Designing a minibinder against a bacterial type I restriction enzyme R protein N-terminal domain-containing protein

Target sequence: MRSSFIFPVLREVYKGYAEHYALWIKKPIAYDEMLSGTPDYFISTRSELGKLVGTPLIMLVEAKKNDFEQGWGQCLSELVAAQKINAELDIPVYGIVSDGTQWQFGQLAGDTFTQNRTSFSMDNLPVLFGAIDSVFKAASEVYQKTSTP

Starting binder, 83 residues: QLSLLEELKKEFSIFVLDYLKEGGIPGKIPNLAKNFEIAFKVVKEIVEENPEKKKDVFRLAIEFLRDNDNFTEEELKEYILSQ

Modelled complex:
Amino acid sequence: MRSSFIFPVLREVYKGYAEHYALWIKKPIAYDEMLSGTPDYFISTRSELGKLVGTPLIMLVEAKKNDFEQGWGQCLSELVAAQKINAELDIPVYGIVSDGTQWQFGQLAGDTFTQNRTSFSMDNLPVLFGAIDSVFKAASEVYQKTSTP
Amino acid sequence: QLSLLEELKKEFSIFVLDYLKEGGIPGKIPNLAKNFEIAFKVVKEIVEENPEKKKDVFRLAIEFLRDNDNFTEEELKEYILSQ
């Protein structure tokens, strides 16, 4: 039941970025046989055709009940896969693992994974929305720099 | 039932979470992407040839990762195979 709030929260923030980004649900990603996965949700840039996953992939979200260890295990492998798919180590890829109540954030940039020490709670929606929004803002800044002469 | 890769991903995530818990500063794991890729490749190769050693191979790989944050496939493979 609590995990049912993950998509509505994510979508509410995503709506402000939908012109340039696409939200995918349970869409497989693969760089190769080992570096692959199916994130519960992820955000990419929009492709020209609209049906294909654009690059870069910027945010991956895993919904897990009572098992943040398994959630991060899945998310980390998908972050590495996404980074390889993007073929740009300078572009961070962000990860979110949530059970619907607590939300944990991290990023992979270059070879280094960094986890935010603070988890965010559904009990404070404005702060949680701000945290998700900050990922979109950070990704937009990097993407604009790398794609505009 | 979990595949070999899913089992290894779970063990790796336990290592990552333990590492971050021990850190005490904004959690950073240097070389994670490179080391993750090396560990999966080497462990998959060894376990596929020696399925009965899976539990030991996982344990040895995680022990190596705790002590080494910059290594090659050969270094990890030699460590595991030396026992």

All structures and effects on binding described here are computed predictions, not measurements.

Round 1 edits the binder with Leu5Ile and Ala33Tyr, and predicted affinity is lower. In the starting design, Leu5 on the first helix grazes target Glu33 and Met34, while Ala33 on the second sits against target Val80 and Leu108. The variant cannot be placed reliably. Tyrosine may be too large for the space alanine fills, though either edit could be responsible.

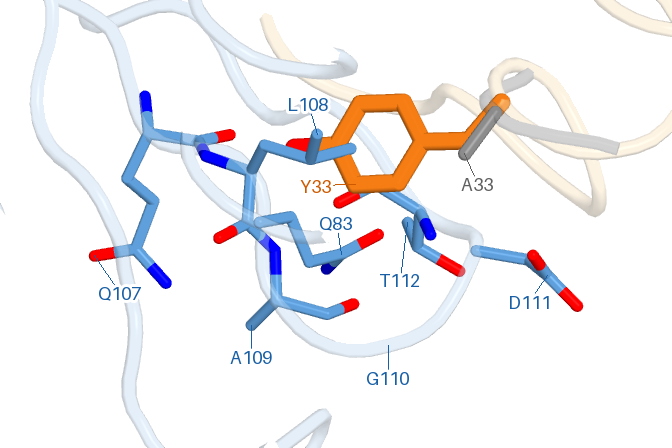
Ala33Tyr is overlaid on the parent's pose near target Leu108 and Asp111, with the old side chain gray, the new one orange and target residues blue. Dashes in these pictures mark polar contacts in a single prediction; only those that persist from model to model count as bonds in the text.

Round 2 combines Glu6His, Lys9Tyr and Gly24Tyr, and the variant is predicted to bind worse. Binder Glu6 and Gly24 have little contact to lose, but Lys9 hydrogen-bonds to target Ser77 and the backbone of Ser36. A rigid ring may be a poor substitute for that flexible donor, although there is no dependable binding position to inspect.

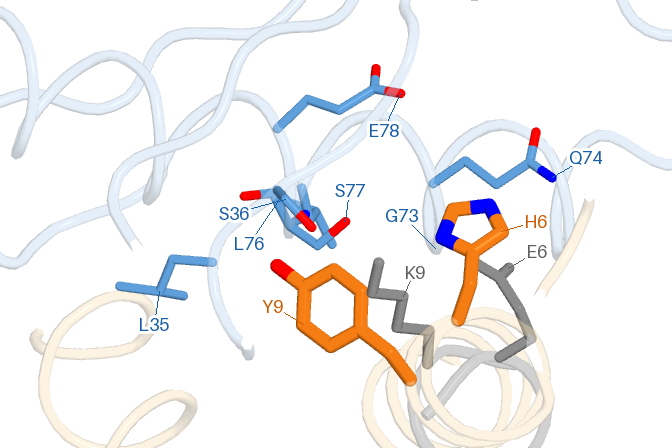
Lys9Tyr and Glu6His are overlaid on the parent's pose near target Ser36 and Ser77.

Round 3 tries Lys9Tyr with Val16Ile and Gly23Ile. Predicted affinity is lower, again with an uncertain placement. In the parent sequence, Val16 rests on target Leu76 and Gly23 has no lasting contact. The shared Lys9Tyr edit is a suspect, but it has not been tested alone.

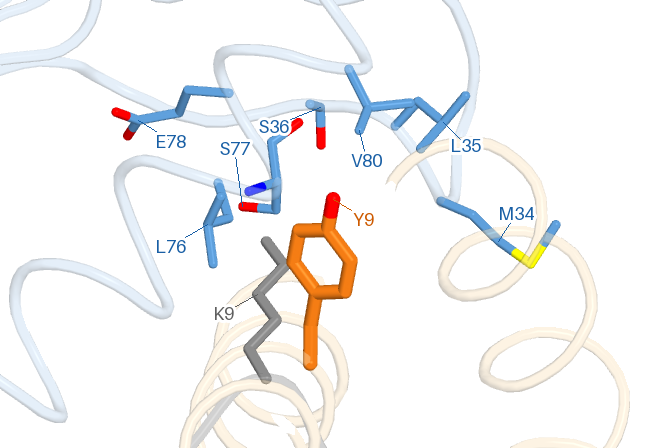
Lys9Tyr is overlaid on the parent's pose near target Leu35, Ser36 and Ser77.

With Ile25Ala, Ala33Met and Lys34Gln, the round 4 design is predicted to bind worse. Binder Ile25 brushes target Arg117, and the backbones of Ala33 and Lys34 hydrogen-bond to target Asp111. No reliable complex emerges. Like tyrosine, methionine may crowd binder position 33 against target Val80 and Leu108.

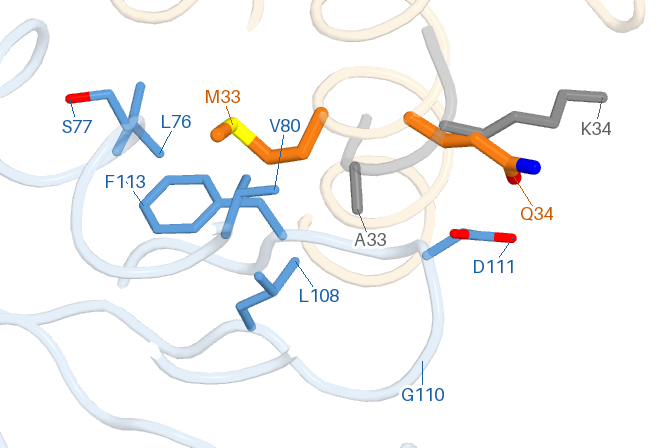
Ala33Met and Lys34Gln are overlaid on the parent's pose near target Val80, Leu108 and Asp111.

Round 5 makes Leu17Gly and Asp69Lys, leaving predicted affinity about the same. Binder Leu17 leans on target Glu69, whereas glycine only skims it, and binder position 69 stays out of contact. Elsewhere, binder Lys44 gains a salt bridge to target Glu33, but binder Asp18 comes near the like-charged target Glu69. These changes may cancel, and the starting design remains the parent sequence.

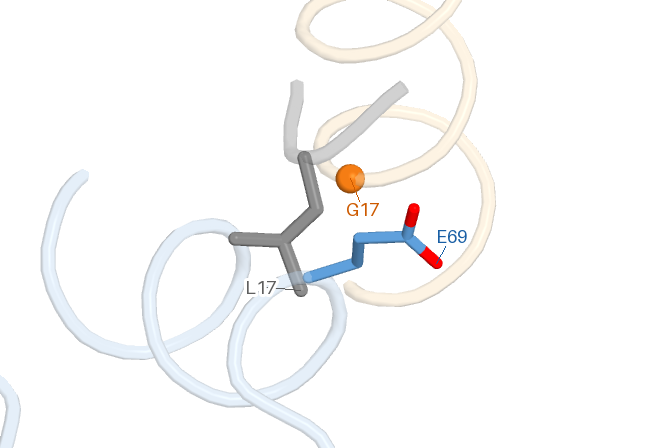
Leu17Gly is shown beside target Glu69, with the old binder overlaid on the new pose.

Round 6 pairs Leu17Gly with Gly27Thr, and predicted affinity is higher. On the binder's short strand, position 27 switches its backbone hydrogen bond from target Gln115 to Phe113, so the strands pair in a different register. Binder Lys9 also gains contacts with target Glu33 and Met34. Threonine favors strand geometry and may stabilize this pairing, although it could depend on Gly17 to do so. Both edits enter the parent sequence.

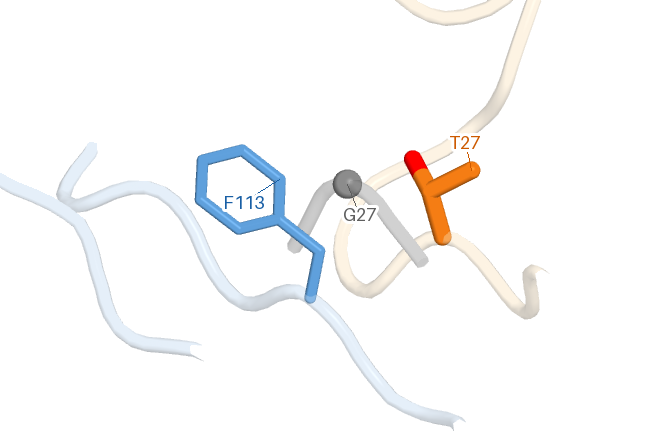
Gly27Thr is shown beside target Phe113, with the old binder overlaid on the new pose.

Round 7 introduces Leu8Tyr, Val16His and Lys28His, giving a design predicted to bind much worse. In the parent sequence, Leu8 grazes target Met34, Val16 lies against target Gly73 and Leu76, and Lys28 hydrogen-bonds to target Thr112. The variant has no trustworthy placement. A polar histidine may suit valine's nonpolar site poorly, but the edits cannot be separated.

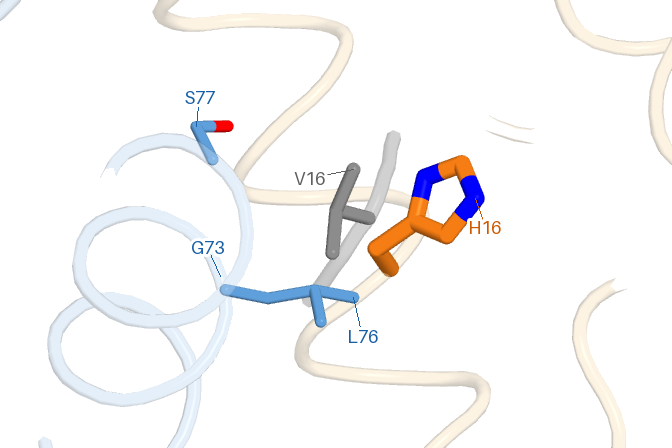
Val16His is shown with target Gly73, Leu76 and Ser77.

In round 8, Val16Leu, Pro26Lys and Glu37Ile give a much higher predicted affinity. Binder Leu16 keeps valine's contacts and also reaches target Ser77. Binder Ile37 still meets target Leu35 but removes a negative charge near target Asp32. Lys26, like the proline before it, lies against target Thr112 and Thr114, while binder Ile25 gains a backbone hydrogen bond to target Gln115. Fuller packing, less repulsion and longer strand pairing could all contribute, and all three edits are carried forward.

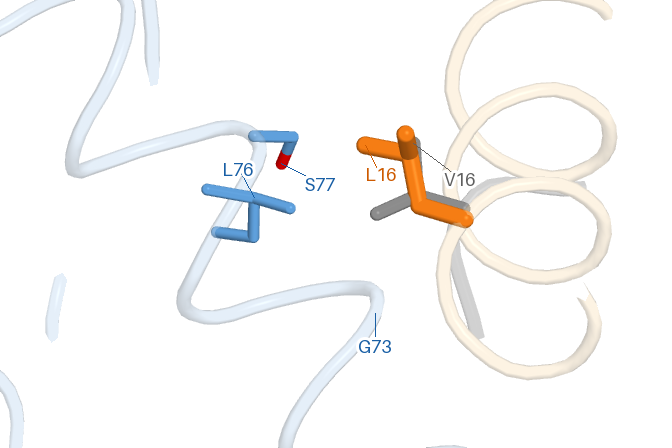
Val16Leu is shown with target Gly73, Leu76 and Ser77.

Round 9 applies Thr27Gly and Lys28Glu, and predicted affinity is far lower. Binder Glu28 touches target Thr112 and Thr114 but lacks lysine's hydrogen bond. The binder slides back to its earlier strand register, with Gly27 bonded to target Gln115, and its Leu5 and Phe12 leave target Met34. This suggests that the strand helps position the first helix.

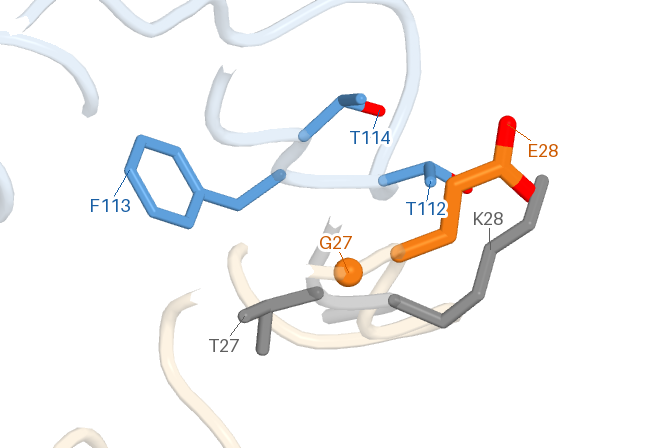
Thr27Gly and Lys28Glu are shown near target Thr112, Phe113 and Thr114, with the old binder overlaid on the new pose.

The round 10 edits, Ile14Thr and Lys21Ile, yield a variant predicted to bind worse. Binder position 14 loses a faint contact with target Gln70. Ile21 still touches target Glu69 but cannot form lysine's salt bridge. Losing that charge pair is a plausible cause, even though binder Lys28 gains one with target Asp111.

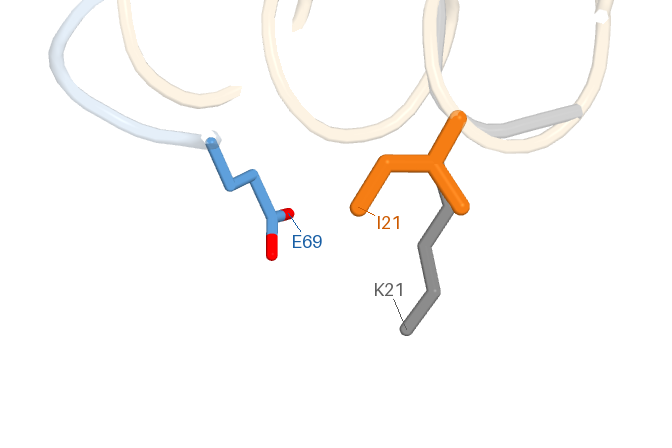
Lys21Ile is shown beside target Glu69.

Round 11 tests Ser13Ala and Ile25Asp. Predicted affinity is much lower, and the complex is unresolved. Binder Ser13 only brushes target Gly73, Gln74 and Ser77, whereas Ile25 bonds to the backbone of target Gln115 and lies along Arg117. Aspartate might seem a good partner for arginine, but it is short and a poor strand former, which may matter more.

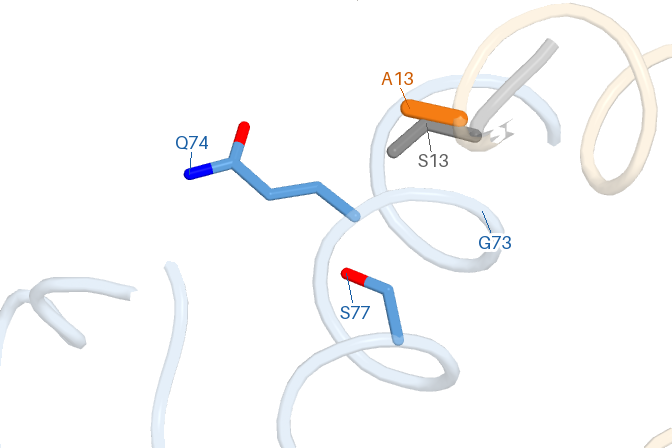
Ser13Ala is shown with target Gly73, Gln74 and Ser77.

After Leu5Phe and Ile37Val in round 12, the design is predicted to bind far worse. Binder Phe5 keeps leucine's contact with target Glu33 but loses Met34, and the shorter Val37 no longer reaches target Leu35. The binder's Lys21 salt bridge also disappears. Both edits preserve hydrophobicity, so shape and reach appear to count here.

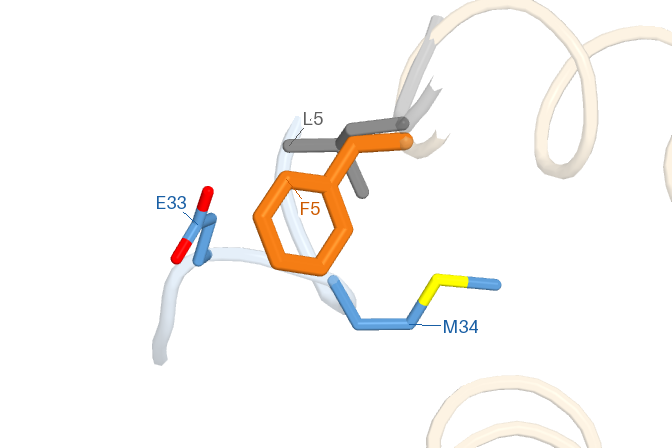
Leu5Phe is shown with target Glu33 and Met34.

Round 13 brings in Leu16Asp and Ile25Glu, for a much lower predicted affinity. Acids replace the binder's nonpolar side chains against target Leu76 and Arg117, and no convincing binding position is found. Burying a charge at binder position 16 is probably costly, though the second edit may share the blame.

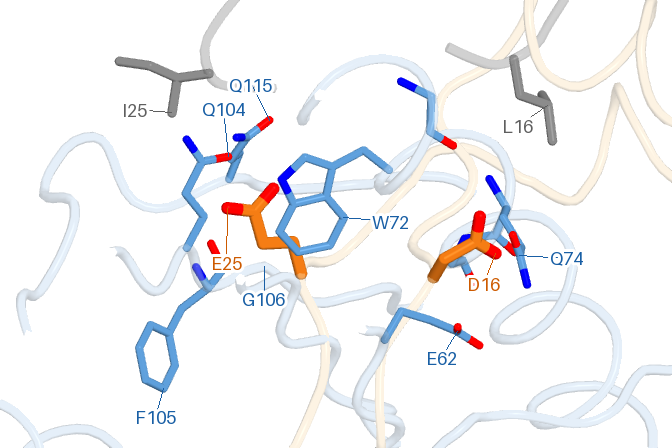
Leu16Asp and Ile25Glu are overlaid on the parent's pose, with target Trp72, Gln74 and Gln115 among the residues drawn.

Round 14 combines Phe12Ile, Ile25Gln and Phe40Pro, and the result is predicted to bind much worse. Binder Ile12 loses target Met34, Gln25 keeps the backbone bond but loses target Arg117, and Pro40 retains target Met34 without Glu33. Proline may also distort the second helix, adding to the cost of thinner packing.

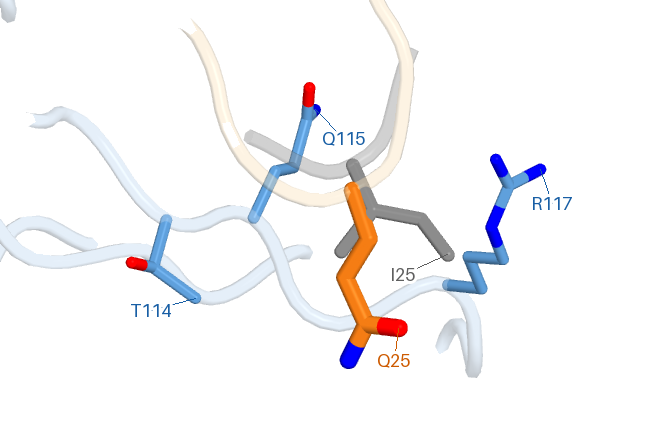
Ile25Gln is shown with target Thr114, Gln115 and Arg117.

For Asp18Lys and Thr27Gly in round 15, predicted affinity is lower. Binder Lys18 removes a repulsion with target Glu69 but scarcely reaches it. Gly27 loses the backbone bond to target Phe113, and binder residues 26, 28 and 29 each lose a contact. A looser strand seems to outweigh any electrostatic relief.

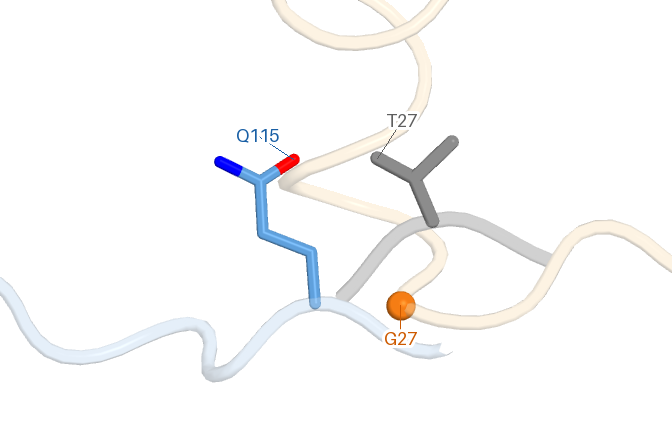
Thr27Gly is shown near target Gln115, with the old binder overlaid on the new pose.

Round 16 makes Leu5Phe, Ile25Thr and Lys28Arg, and the variant is predicted to bind worse. Binder Thr25 preserves isoleucine's contacts, while Arg28 trades the hydrogen bond to target Thr112 for a salt bridge with Asp111. As in round 12, binder Phe5 misses target Met34 and Lys9 loses its bond to target Glu33, hinting that the ring fits poorly.

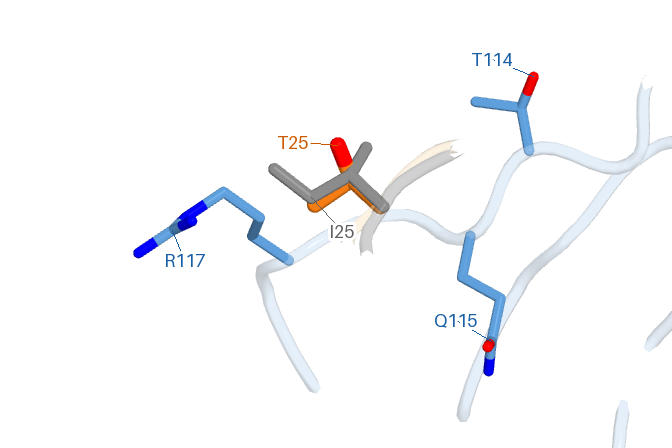
Ile25Thr is shown with target Thr114, Gln115 and Arg117.

Round 17 tries Lys9Leu, Leu20Trp and Pro30Met. Predicted affinity is far lower, with no credible placement. In the parent sequence, Lys9 hydrogen-bonds to target Glu33 and Ser36, Leu20 nestles among target Trp72, Leu76 and Phe113, and Pro30 rests on target Asp111. Leucine cannot make lysine's side-chain bonds, and tryptophan may overfill the hydrophobic site.

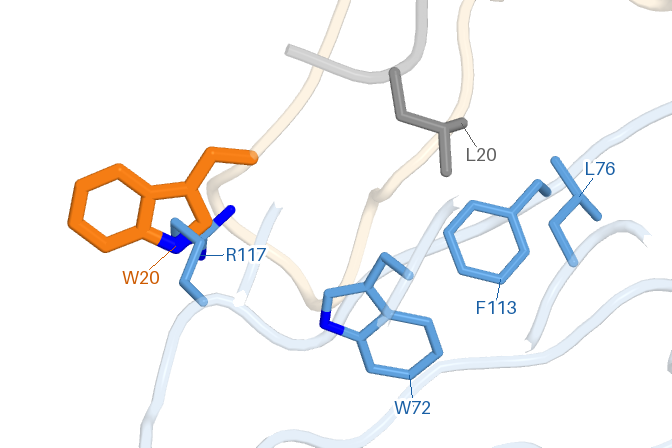
Leu20Trp is overlaid on the parent's pose near target Trp72, Leu76 and Phe113.

With Gly24Ile and Lys28Glu, the round 18 design is predicted to bind far worse. Binder position 24 stays out of contact, while Glu28 touches target Thr112 without the hydrogen bond. The strand slips as in round 9, despite retaining Thr27, and binder Phe12 and Leu20 lose target Met34 and Leu76, respectively. Lys28Glu is common to both rounds, and repulsion from nearby target Asp111 is one possible explanation.

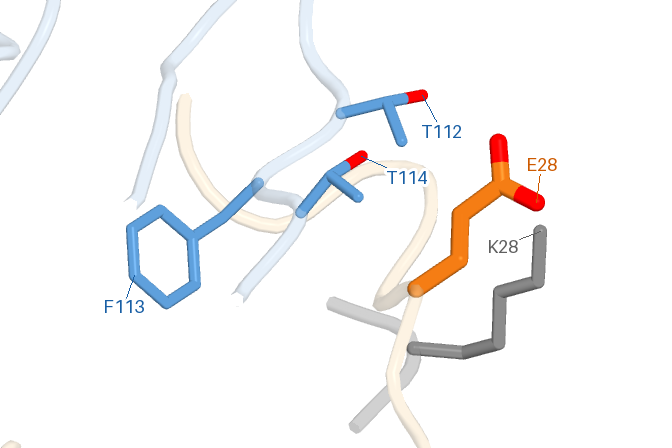
Lys28Glu is shown near target Thr112, Phe113 and Thr114, with the old binder overlaid on the new pose.

The best design comes from round 8 and carries Val16Leu, Leu17Gly, Pro26Lys, Gly27Thr and Glu37Ile. Its interface is confidently modelled, and it is predicted to bind much better than the starting design.

Final binder: QLSLLEELKKEFSIFLGDYLKEGGIKTKIPNLAKNFIIAFKVVKEIVEENPEKKKDVFRLAIEFLRDNDNFTEEELKEYILSQ

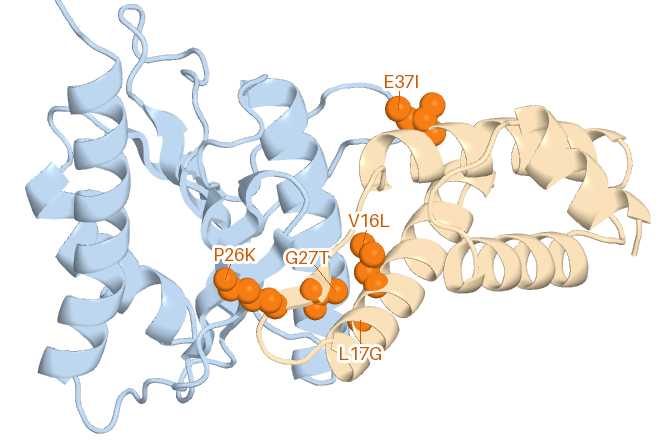
The final complex shows the target in pale blue and the binder in pale orange, with side chains that differ from the start as orange spheres.

The predictions favor a binder whose residues 25, 27 and 29 pair their backbones with target Gln115, Phe113 and Asp111, supported by strand-forming Ile25 and Thr27 and by Lys28 bonding to target Thr112. They favor leucines at binder positions 16 and 20 against the surface around target Leu76. Binder Leu5, Phe12, Phe36 and Phe40 surround target Met34, and Ile37 reaches target Leu35 without bringing a charge near Asp32. Binder Lys9 supplies hydrogen bonds to target Glu33 and Ser36, and Lys21 pairs with target Glu69.

Since every round combines edits, the cautions are inferences. The predictions argue against acids at binder positions 16, 25 and 28, glycine at 27, larger side chains at 5, 20 and 33, a shorter one at 37, proline at 40, and giving up the lysines at 9 and 21.